Nanobody changes on the surface of a Solibacillus aldolase

The surface that the binder covers is mostly greasy, a run of aromatic rings and prolines, with arginines and a glutamate at its edges. It belongs to 2-dehydro-3-deoxyphosphogluconate aldolase from Solibacillus, an enzyme that splits a phosphorylated sugar acid into pyruvate and glyceraldehyde 3-phosphate. The binder is a nanobody. Structures and effects alike come from a structure prediction model, were not measured, and may not reflect real binding.

Target sequence: MRSAMMNTLEHLKKYPIISILRRLPQENCLKAVQALYEGGIRSVEITADSDDILSTIGEIKMRYPSMKVGAGTVLSVDMAEQLLDCRVDFMLSPVVNKTVIQKVVMNNCIMIPGAFTPTEVLEAYEAGAQIIKLFPAHFLGSKFIKDLSGPLPFIPCAPTGGIDSSNILEYLEAGAHCLGVSSAFPTHSKTIGDNEYQEIVRKALEITAIVRKFQEG
Starting nanobody sequence: QVQLVESGGGSVQAGGSLRLSCAASGSIENLLFMAWFRQAPGKGREGVAVIGGSILVTDAVKGRFTISQDNAKNTLYLQMNSLKPEDTAMYYCAALDLDPGDGDNDENFYFDYWGQGTQVTVSS

Co-folded model of the target and the binder:
């Protein structure tokens, strides 16, 4: 099975940091992605409520062919259809919606729905999701991944929420497939000048170095 | 816009109980999650309990704290029983909105709206 889905699954394991960009004007989003790319990030999530998301995804994919670009906050079939048309690499949502999951997966795209109980995790997996976003991870911790590995060992997980350089290693050691990280990124209304850009690069380098060291050991 | 106002904090002896309230107002129809966080002096903010389609309470307070909601009054509750000195913290109500406007937008915690906090102090 060498499909676009399989290539994306392998990419997210190799480059497990999904940098999350929420509600940004396109100019700020493209600048942030440039800094993240310089810092070694190769997976990004742009939330669907961002300005001009379809053209932003297209621009990122053109400028950075090795970047996998996901769309987050995908809450309806109509939004999923628009995103399939722009050839986004994967989709994420904060909650389990079986109809949205099935639509995305039937069209050979990775779906990463959010769940925070074992029942929700199983429901999402049975609906066809290939990775389950453990969200909000603030309330779960890395222990939740370890606890799931007993009864549900086949379900790849992506913990999201409150993850930064201080705790990312414990999630990796618990068996996370990939991770949602927003801590290296400035807030919605912020202009990205030289200082902000370099801070994004520095934070991204710090986190990618931790992942690289983990994967070598 | 969503506004969250906590109340019910105070001082109690260990073993006592408190009930925190969080009154939500404004455009609350699209709230996906509501939650309690806490922050002890000199420590980071940590999750306590969350309610959405399901309920989760963290291990540190499991069996002692209960989160609940009264939708008719737009109020989130945290019932805190068997309180311990380590529960001493500022307690914050938070909400995640599907379509937020000018929320507080704390990206590290993903929650869009935050209350001002209510202090809980548990003496030994």
């Amino acid at each position: 099975m060498r499909s676009a889905m399989m290539n994306t699954l392998e990419h997210l394991k190799k480059y497990p940091i999904i940098s999350i960009l929420r509600r940004l004007p396109q100019e700020n989003c493209l600048k942030a992605v440039q800094a993240l790319y310089e810092g070694g990030i190769r997976s990004v999530e742009i939330t669907a409520d961002s300005d001009d998301i379809l053209s932003t995804i297209g621009e990122i994919k053109m400028r950075y062919p090795s970047m996998k670009v996901g769309a987050g906050t995908v809450l309806s079939v109509d939004m999923a259809e628009q995103l399939l048309d722009c050839r986004v690499d994967f989709m994420l949502s904060p909650v389990v919606n079986k109809t949205v999951i099935q639509k995305v997966v039937m069209n050979n795209c990775i779906m990463i729905p959010g769940a925070f109980t074992p029942t929700e995790v199983l429901e999402a997996y049975e609906a066809g999701a290939q990775i389950i976003k453990l969200f909000p991870a603030h309330f779960l911790g890395s222990k939740f991944i370890k606890d799931l590995s007993g009864p549900l060992p086949f379900i790849p997980c992506a913990p999201t929420g409150g993850i930064d350089s201080s705790n990312i290693l414990e999630y990796l050691e618990a068996g996370a497939h990939c991770l949602g990280v927003s801590s290296a990124f400035p807030t919605h209304s912020k202009t990205i000048g030289d200082n902000e850009y370099q801070e994004i690069v520095r934070k991204a380098l710090e986190i990618t170095a931790i992942v690289r060291k983990f994967q070598e050991g | 816009q969503v506004q969250l106002v906590e109340s019910g904090g105070g001082s109690v002896q260990a073993g006592g109980s408190l009930r925190l309230s969080c009154a939500a107002s404004g455009s609350i129809e699209n709230l996906l999650f509501m939650a309690w966080f806490r922050q002890a002096p000199g420590k980071g903010r940590e999750g306590v309990a969350v309610i959405g389609g399901s309920i989760l309470v963290t291990d540190a307070v499991k069996g002692r704290f209960t989160i609940s909601q009264d939708n008719a009054k737009n109020t989130l509750y945290l019932q805190m029983n068997s309180l311990k000195p380590e529960d001493t913290a500022m307690y914050y109500c938070a909400a995640l909105d599907l379509d937020p406007g000018d929320g507080d937008n704390d990206e590290n915690f993903y929650f869009d709206y935050w209350g001002q906090g209510t202090q809980v102090t548990v003496s030994s």

Numbering runs sequentially along each chain, so the nanobody numbers follow no antibody scheme. In the starting model, Phe33 of the binder packed on the target's Phe116, Phe135 and Pro136. Target residue Phe139 was met by the binder's Ala35, Phe37, Val50, Leu56, Thr58 and Phe111. At the edges, binder Ser54 hydrogen-bonded to target Glu120, and binder Asp112 formed a salt bridge with target Arg22 and Arg23. Each mutant below was built on the working design, meaning the best one so far, and compared with it.

1. The first mutant carried three changes: threonine in place of Ser54, methionine in place of Leu56 and serine in place of Tyr110. Predicted binding affinity turned out lower, so the starting design stayed the working design. Ser54 had bonded to target Glu120, Leu56 had packed on Phe116, Phe139 and Leu140, and Tyr110 had packed on Arg22 and Phe135. None of the three replacements was placed with confidence. Serine is much smaller than tyrosine and probably covered Phe135 less well, but the three changes came together and their shares cannot be separated.

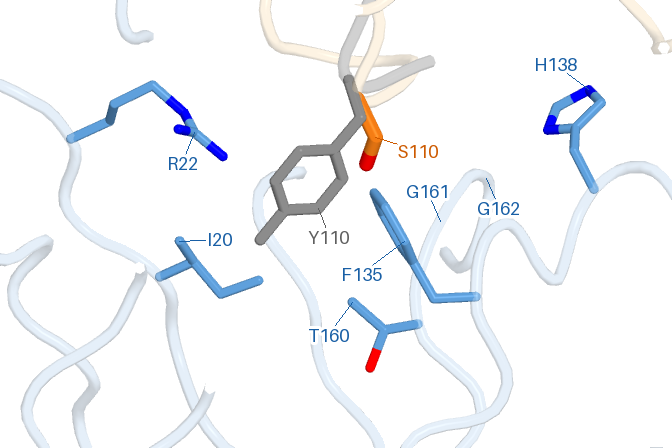
Close-up of serine in place of Tyr110, with the old side chain in gray, the new one in orange and target residues, including Arg22 and Phe135, in blue. Throughout, dashed lines are the polar contacts of just the one model drawn; a bond that most other predictions lack is treated as absent in the text.

2. The next mutant put serine in place of Gly53, tyrosine in place of Leu96 and methionine in place of Tyr110. Binding of the target was predicted to improve by a large margin, and this became the working design. Gly53 had made no steady contact, whereas Ser53 hydrogen-bonded to target Glu120, a bond that neighboring Ser54 gave up. Leu96 had packed on Phe135 alone; Tyr96 packed on Pro94 as well. Met110 kept Phe135, exchanged packing on Arg22 for a backbone hydrogen bond to it, and added Ile20, Thr160 and Ser182. Asn108 lost its backbone bond to His138. The wider nonpolar contact probably helped, though no single change can claim the gain.

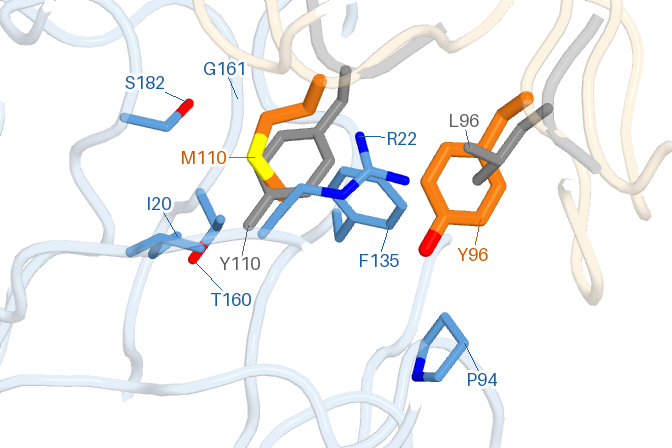
Close-up of methionine in place of Tyr110 and tyrosine in place of Leu96, with target residues including Ile20, Pro94 and Phe135.

3. Two CDR3 changes followed: alanine in place of Pro100 and glycine in place of Asp106. The model's call was binding up, and the pair was carried forward. Pro100 had packed on target Arg23; Ala100 made a backbone hydrogen bond to it instead. Asp106 had held nothing steadily, and Gly106 only grazed Ser182. Elsewhere, binder Gly47 gained a backbone hydrogen bond to His138, while Phe37 and Phe111 lost their packing on that residue and Thr58 lost Phe139. With contacts both won and lost, the interface does not clearly explain the gain.

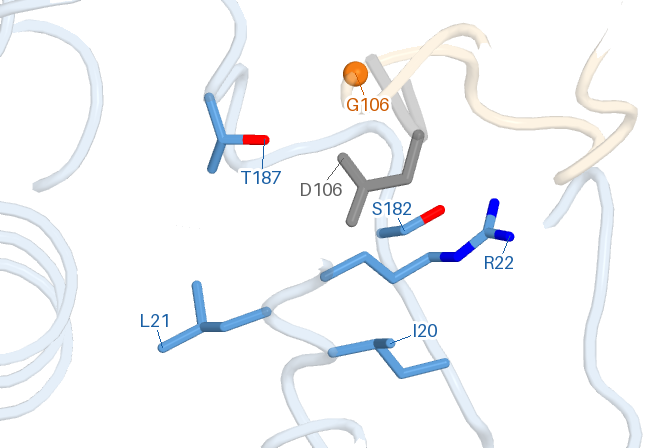
Close-up of glycine in place of Asp106, with target residues including Arg22, Ser182 and Thr187.

4. This mutant had a single change, lysine in place of Ser53. Its predicted binding affinity was much lower, and the working design was kept. Ser53 had hydrogen-bonded to target Glu120; Lys53 made only slight contact with the same residue. Opposite charges might have been expected to attract here, yet no salt bridge appeared in the model. A plausible reason is size, with the long lysine fitting poorly where a short serine had sat.

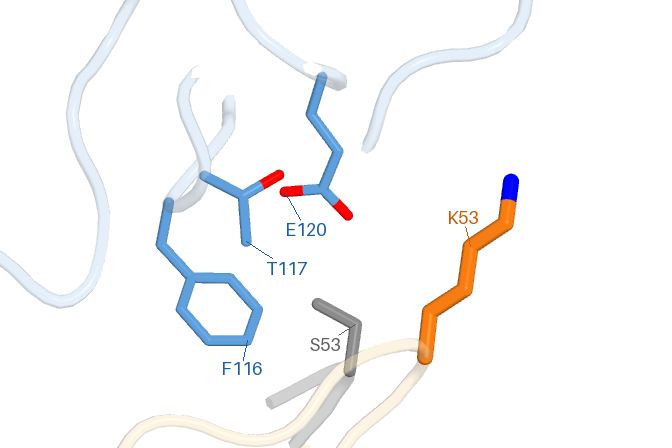
Close-up of lysine in place of Ser53, with target residues Phe116, Thr117 and Glu120.

5. Here serine replaced Val50 and tyrosine replaced Glu107. Binding of the target was expected to deteriorate badly, and neither change was kept. Val50 had packed on the target's Phe116 and Phe139, and Glu107 had made a backbone hydrogen bond to Ser182. The model could not settle either new residue with confidence. Serine is smaller and more polar than valine, so it likely offered less to two aromatic rings, but this mutant alone does not show which change did the harm.

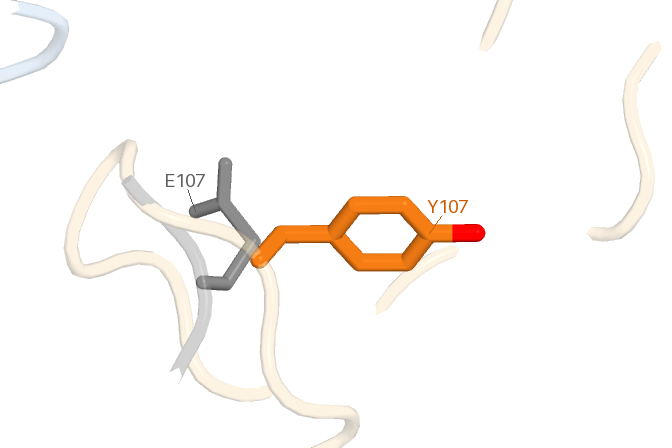
Close-up of tyrosine in place of Glu107, where no target residue is close enough to be drawn.

6. Alanine went in place of Ser54. The prediction for this change was binding up, and the mutant became the working design. Ser54 no longer bonded to Glu120, a role Ser53 had taken over, and it made only light contact with target Phe116 and Thr117. Ala54 packed on Phe116, and binder Met110 gained packing on Ser182. Alanine is less polar than serine, which probably suits a neighbor like phenylalanine.

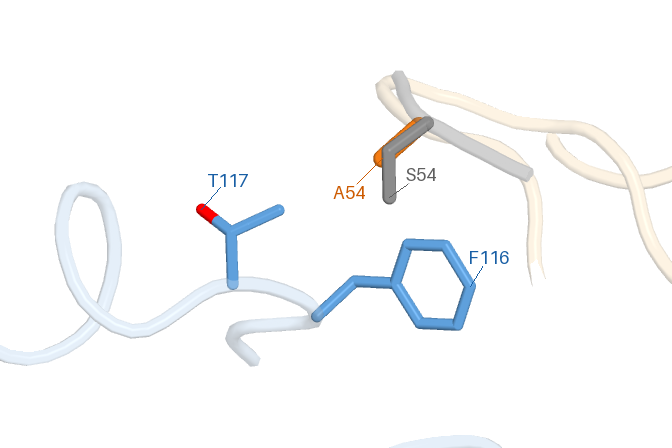
Close-up of alanine in place of Ser54, with target residues Phe116 and Thr117.

7. Two CDR1 changes came next, tryptophan in place of Phe33 and methionine in place of Ala35. Predicted binding affinity was far lower, and the working design stood. Trp33 kept its packing on the target's Phe116 and Pro136 but lost Phe135, while Met35 still packed on Phe139, as Ala35 had. In CDR3, Asn105 let go of Arg22 and Met110 let go of Ser182. Both new side chains are larger than the old ones, so crowding is a reasonable suspicion, though the pair does not show which mattered more.

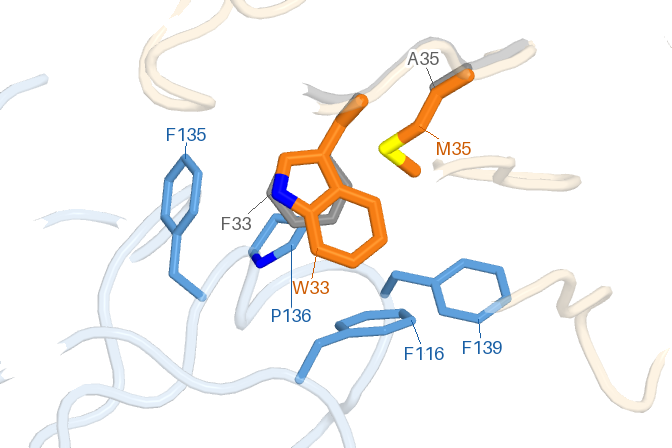
Close-up of tryptophan in place of Phe33 and methionine in place of Ala35, with target residues Phe116, Phe135, Pro136 and Phe139.

8. Glutamine was tried in place of Met110. Binding was predicted to remain comparable, and the change was not adopted. Met110 had packed on the target's Ile20, Phe135, Thr160, Gly161 and Ser182. Gln110 kept only Phe135 from that set but made a backbone hydrogen bond to Arg22, and binder Asp104 gained packing on His188. These new contacts may have offset the lost nonpolar ones.

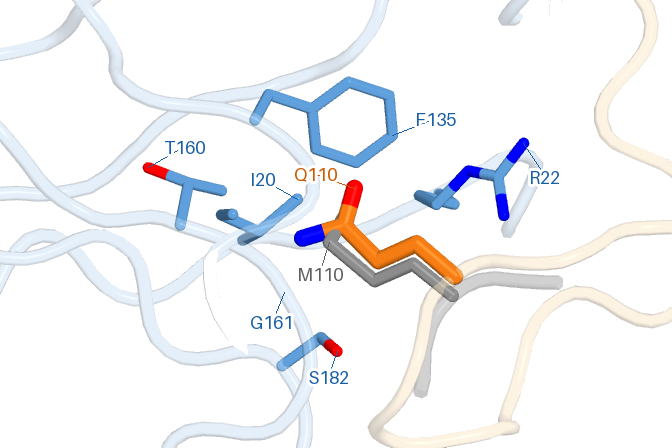
Close-up of glutamine in place of Met110, with target residues including Ile20, Arg22, Phe135 and Ser182.

9. In this mutant tryptophan stood in place of Ala35. The computed call was binding sharply down, so Ala35 stayed. Ala35 had packed on target Phe139, whereas the model found no reliable position for Trp35. Tryptophan is aromatic, like its would-be partner, but it is far bulkier than alanine, and the likeliest reading is that it did not fit.

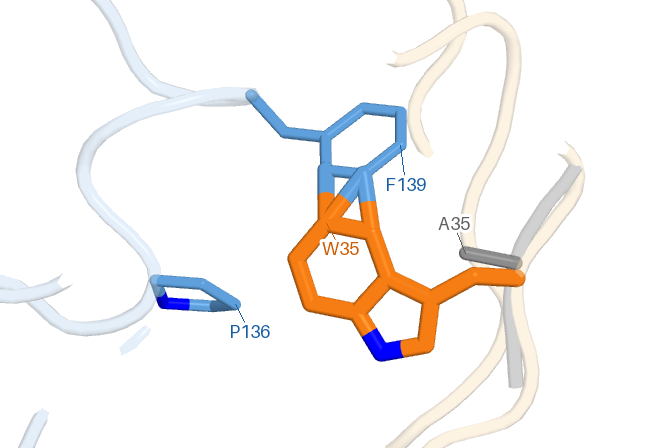
Close-up of tryptophan in place of Ala35, with target residues Pro136 and Phe139.

10. Tyrosine in place of Asn105 was paired with aspartate in place of Glu107. Predicted binding affinity was about unchanged, and the working design was retained. Asn105 had packed on target Arg22; Tyr105 packed on Thr187 instead. Glu107 had lightly touched Ser183 and His188, and Asp107 lightly touched Ser182. One modest set of contacts was exchanged for another, which fits the flat result.

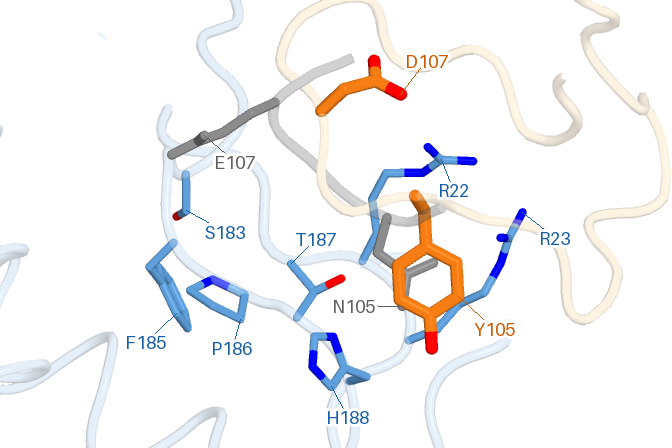
Close-up of tyrosine in place of Asn105 and aspartate in place of Glu107, with target residues including Arg22, Ser183, Thr187 and His188.

11. Three changes were combined: leucine in place of Ser53, tyrosine in place of Leu56 and asparagine in place of Met110. Binding was predicted to deteriorate severely, and none was kept. The working design had Ser53 bonded to target Glu120, Leu56 on Phe116, Phe139 and Leu140, and Met110 on its broad patch around Phe135. All three new residues lacked a confident placement. Leucine's side chain cannot hydrogen-bond to Glu120, which may be part of the loss, but the shares remain unknown.

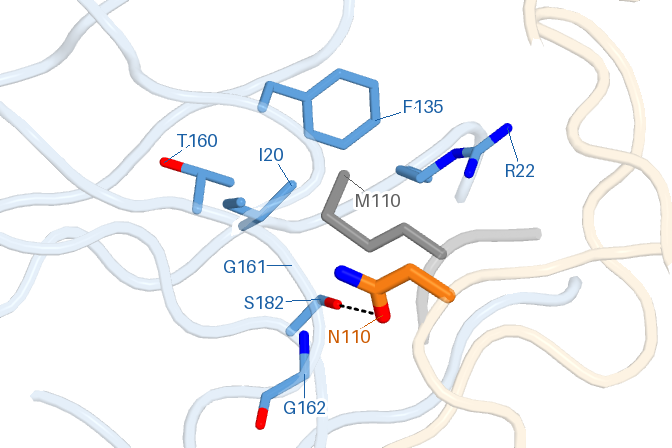
Close-up of asparagine in place of Met110, with target residues including Ile20, Arg22, Phe135 and Ser182.

12. Tryptophan in place of Phe33 was now tested alone. The model called binding down, plainly though less steeply than when methionine at position 35 came with it, and Phe33 was kept. Trp33 again packed on target Phe116 and Pro136 without Phe135. Binder Leu56 also lost Leu140, while Asp104 gained Thr187. Both side chains are aromatic, so the larger size of tryptophan is the more likely problem.

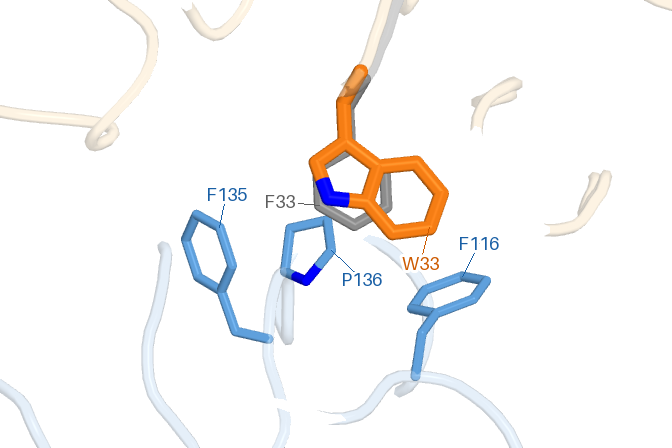
Close-up of tryptophan in place of Phe33, with target residues Phe116, Phe135 and Pro136.

13. Phenylalanine took the place of Glu107. Predicted binding affinity came out about the same, and the change was not carried forward. Glu107 had only grazed target Ser183 and His188, and Phe107 touched nothing steadily. Binder Asn105 also lost its packing on Arg22. So little rested on Glu107 that removing its charge probably cost little.

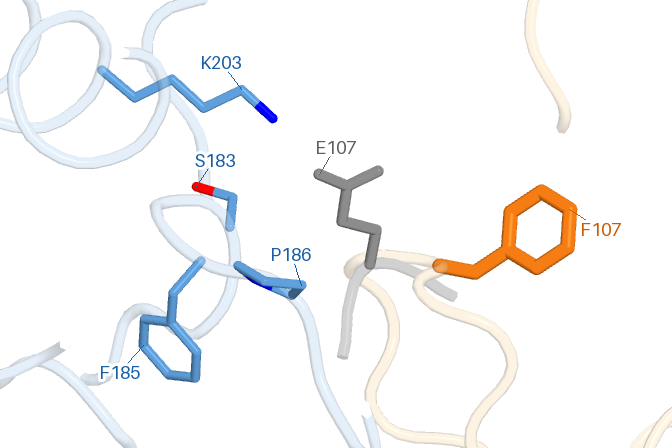
Close-up of phenylalanine in place of Glu107, with target residues Ser183, Phe185, Pro186 and Lys203.

14. Tryptophan was then placed at the same position, replacing Glu107. Binding was again expected to remain comparable, and the working design did not change. Trp107 made slight contact with target Thr187, in place of the light touches on Ser183 and His188, and binder Met110 lost Ser182. Even the largest aromatic side chain found no firm partner here.

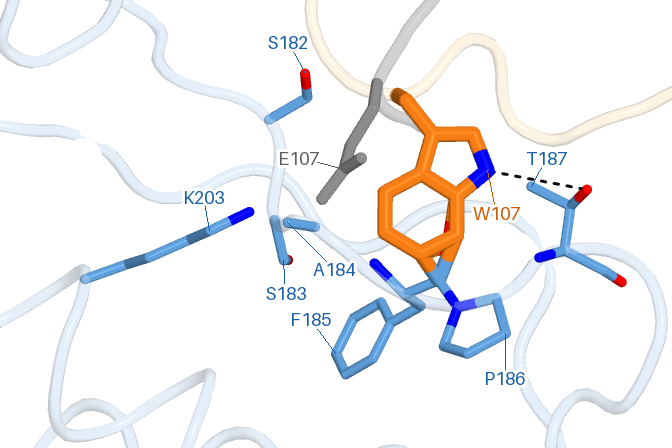
Close-up of tryptophan in place of Glu107, with target residues including Ser182, Ser183, Phe185 and Thr187.

15. This mutant put glutamate in place of Phe33 and serine in place of Tyr96. Predicted binding affinity was much lower, and both changes were dropped. Phe33 had packed on the target's Phe116, Phe135 and Pro136, and Tyr96 on Pro94 and Phe135. Neither replacement was confidently placed. A charged glutamate is probably a poor match for that greasy surface, and serine is much smaller than tyrosine, but the two effects cannot be told apart.

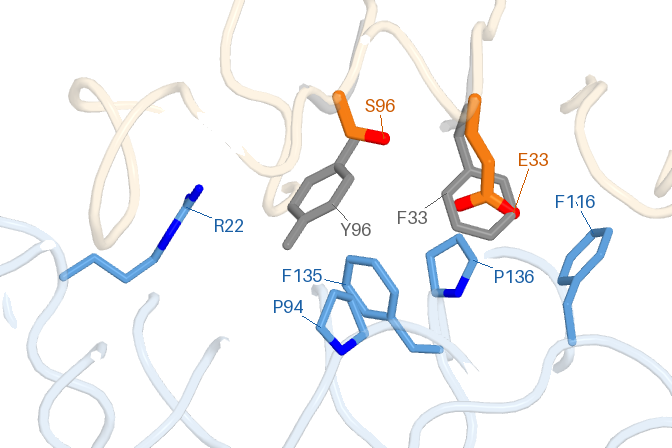
Close-up of glutamate in place of Phe33 and serine in place of Tyr96, laid onto the earlier design's pose, with target residues including Pro94, Phe116, Phe135 and Pro136.

The best design overall was therefore the mutant with alanine at position 54, which also carried Ser53, Tyr96, Ala100, Gly106 and Met110. It was predicted to bind far better than the starting nanobody.

Final nanobody sequence: QVQLVESGGGSVQAGGSLRLSCAASGSIENLLFMAWFRQAPGKGREGVAVIGSAILVTDAVKGRFTISQDNAKNTLYLQMNSLKPEDTAMYYCAAYDLDAGDGDNGENFMFDYWGQGTQVTVSS

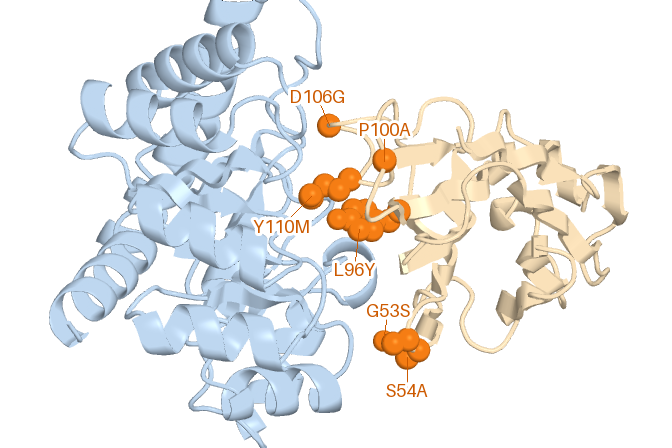
The whole final complex, with the target in pale blue, the binder in pale orange and the side chains that differ from the start as orange spheres.

What this target wants, as far as the predictions show, is a snug nonpolar face with a few polar contacts at its rim. They favor phenylalanine at binder position 33, against target Phe116, Phe135 and Pro136; tryptophan was predicted to be worse there, and glutamate appeared only in a pair with a much poorer prediction. Position 35, facing Phe139, favors small alanine over tryptophan, and methionine was predicted to fare badly in company with Trp33. Position 53 favors a short polar serine that can bond to Glu120, not lysine, while alanine suits position 54 beside Phe116.

Other preferences are less certain. Val50, Leu56 and Tyr96 all pack on the greasy patch, but their replacements were tested only in combinations. Methionine at 110 covers the most ground and glutamine is predicted to do about as well, whereas serine and asparagine appeared only in groups predicted to be worse. Position 107 seems tolerant, and changing it is unlikely to gain much. Asp112, with its salt bridge to Arg22 and Arg23, was never varied, so keeping it is the cautious choice. The things to avoid, on these predictions, are bulk at positions 33 and 35, a long side chain at 53 and, more tentatively, small polar or charged residues facing the aromatic rings.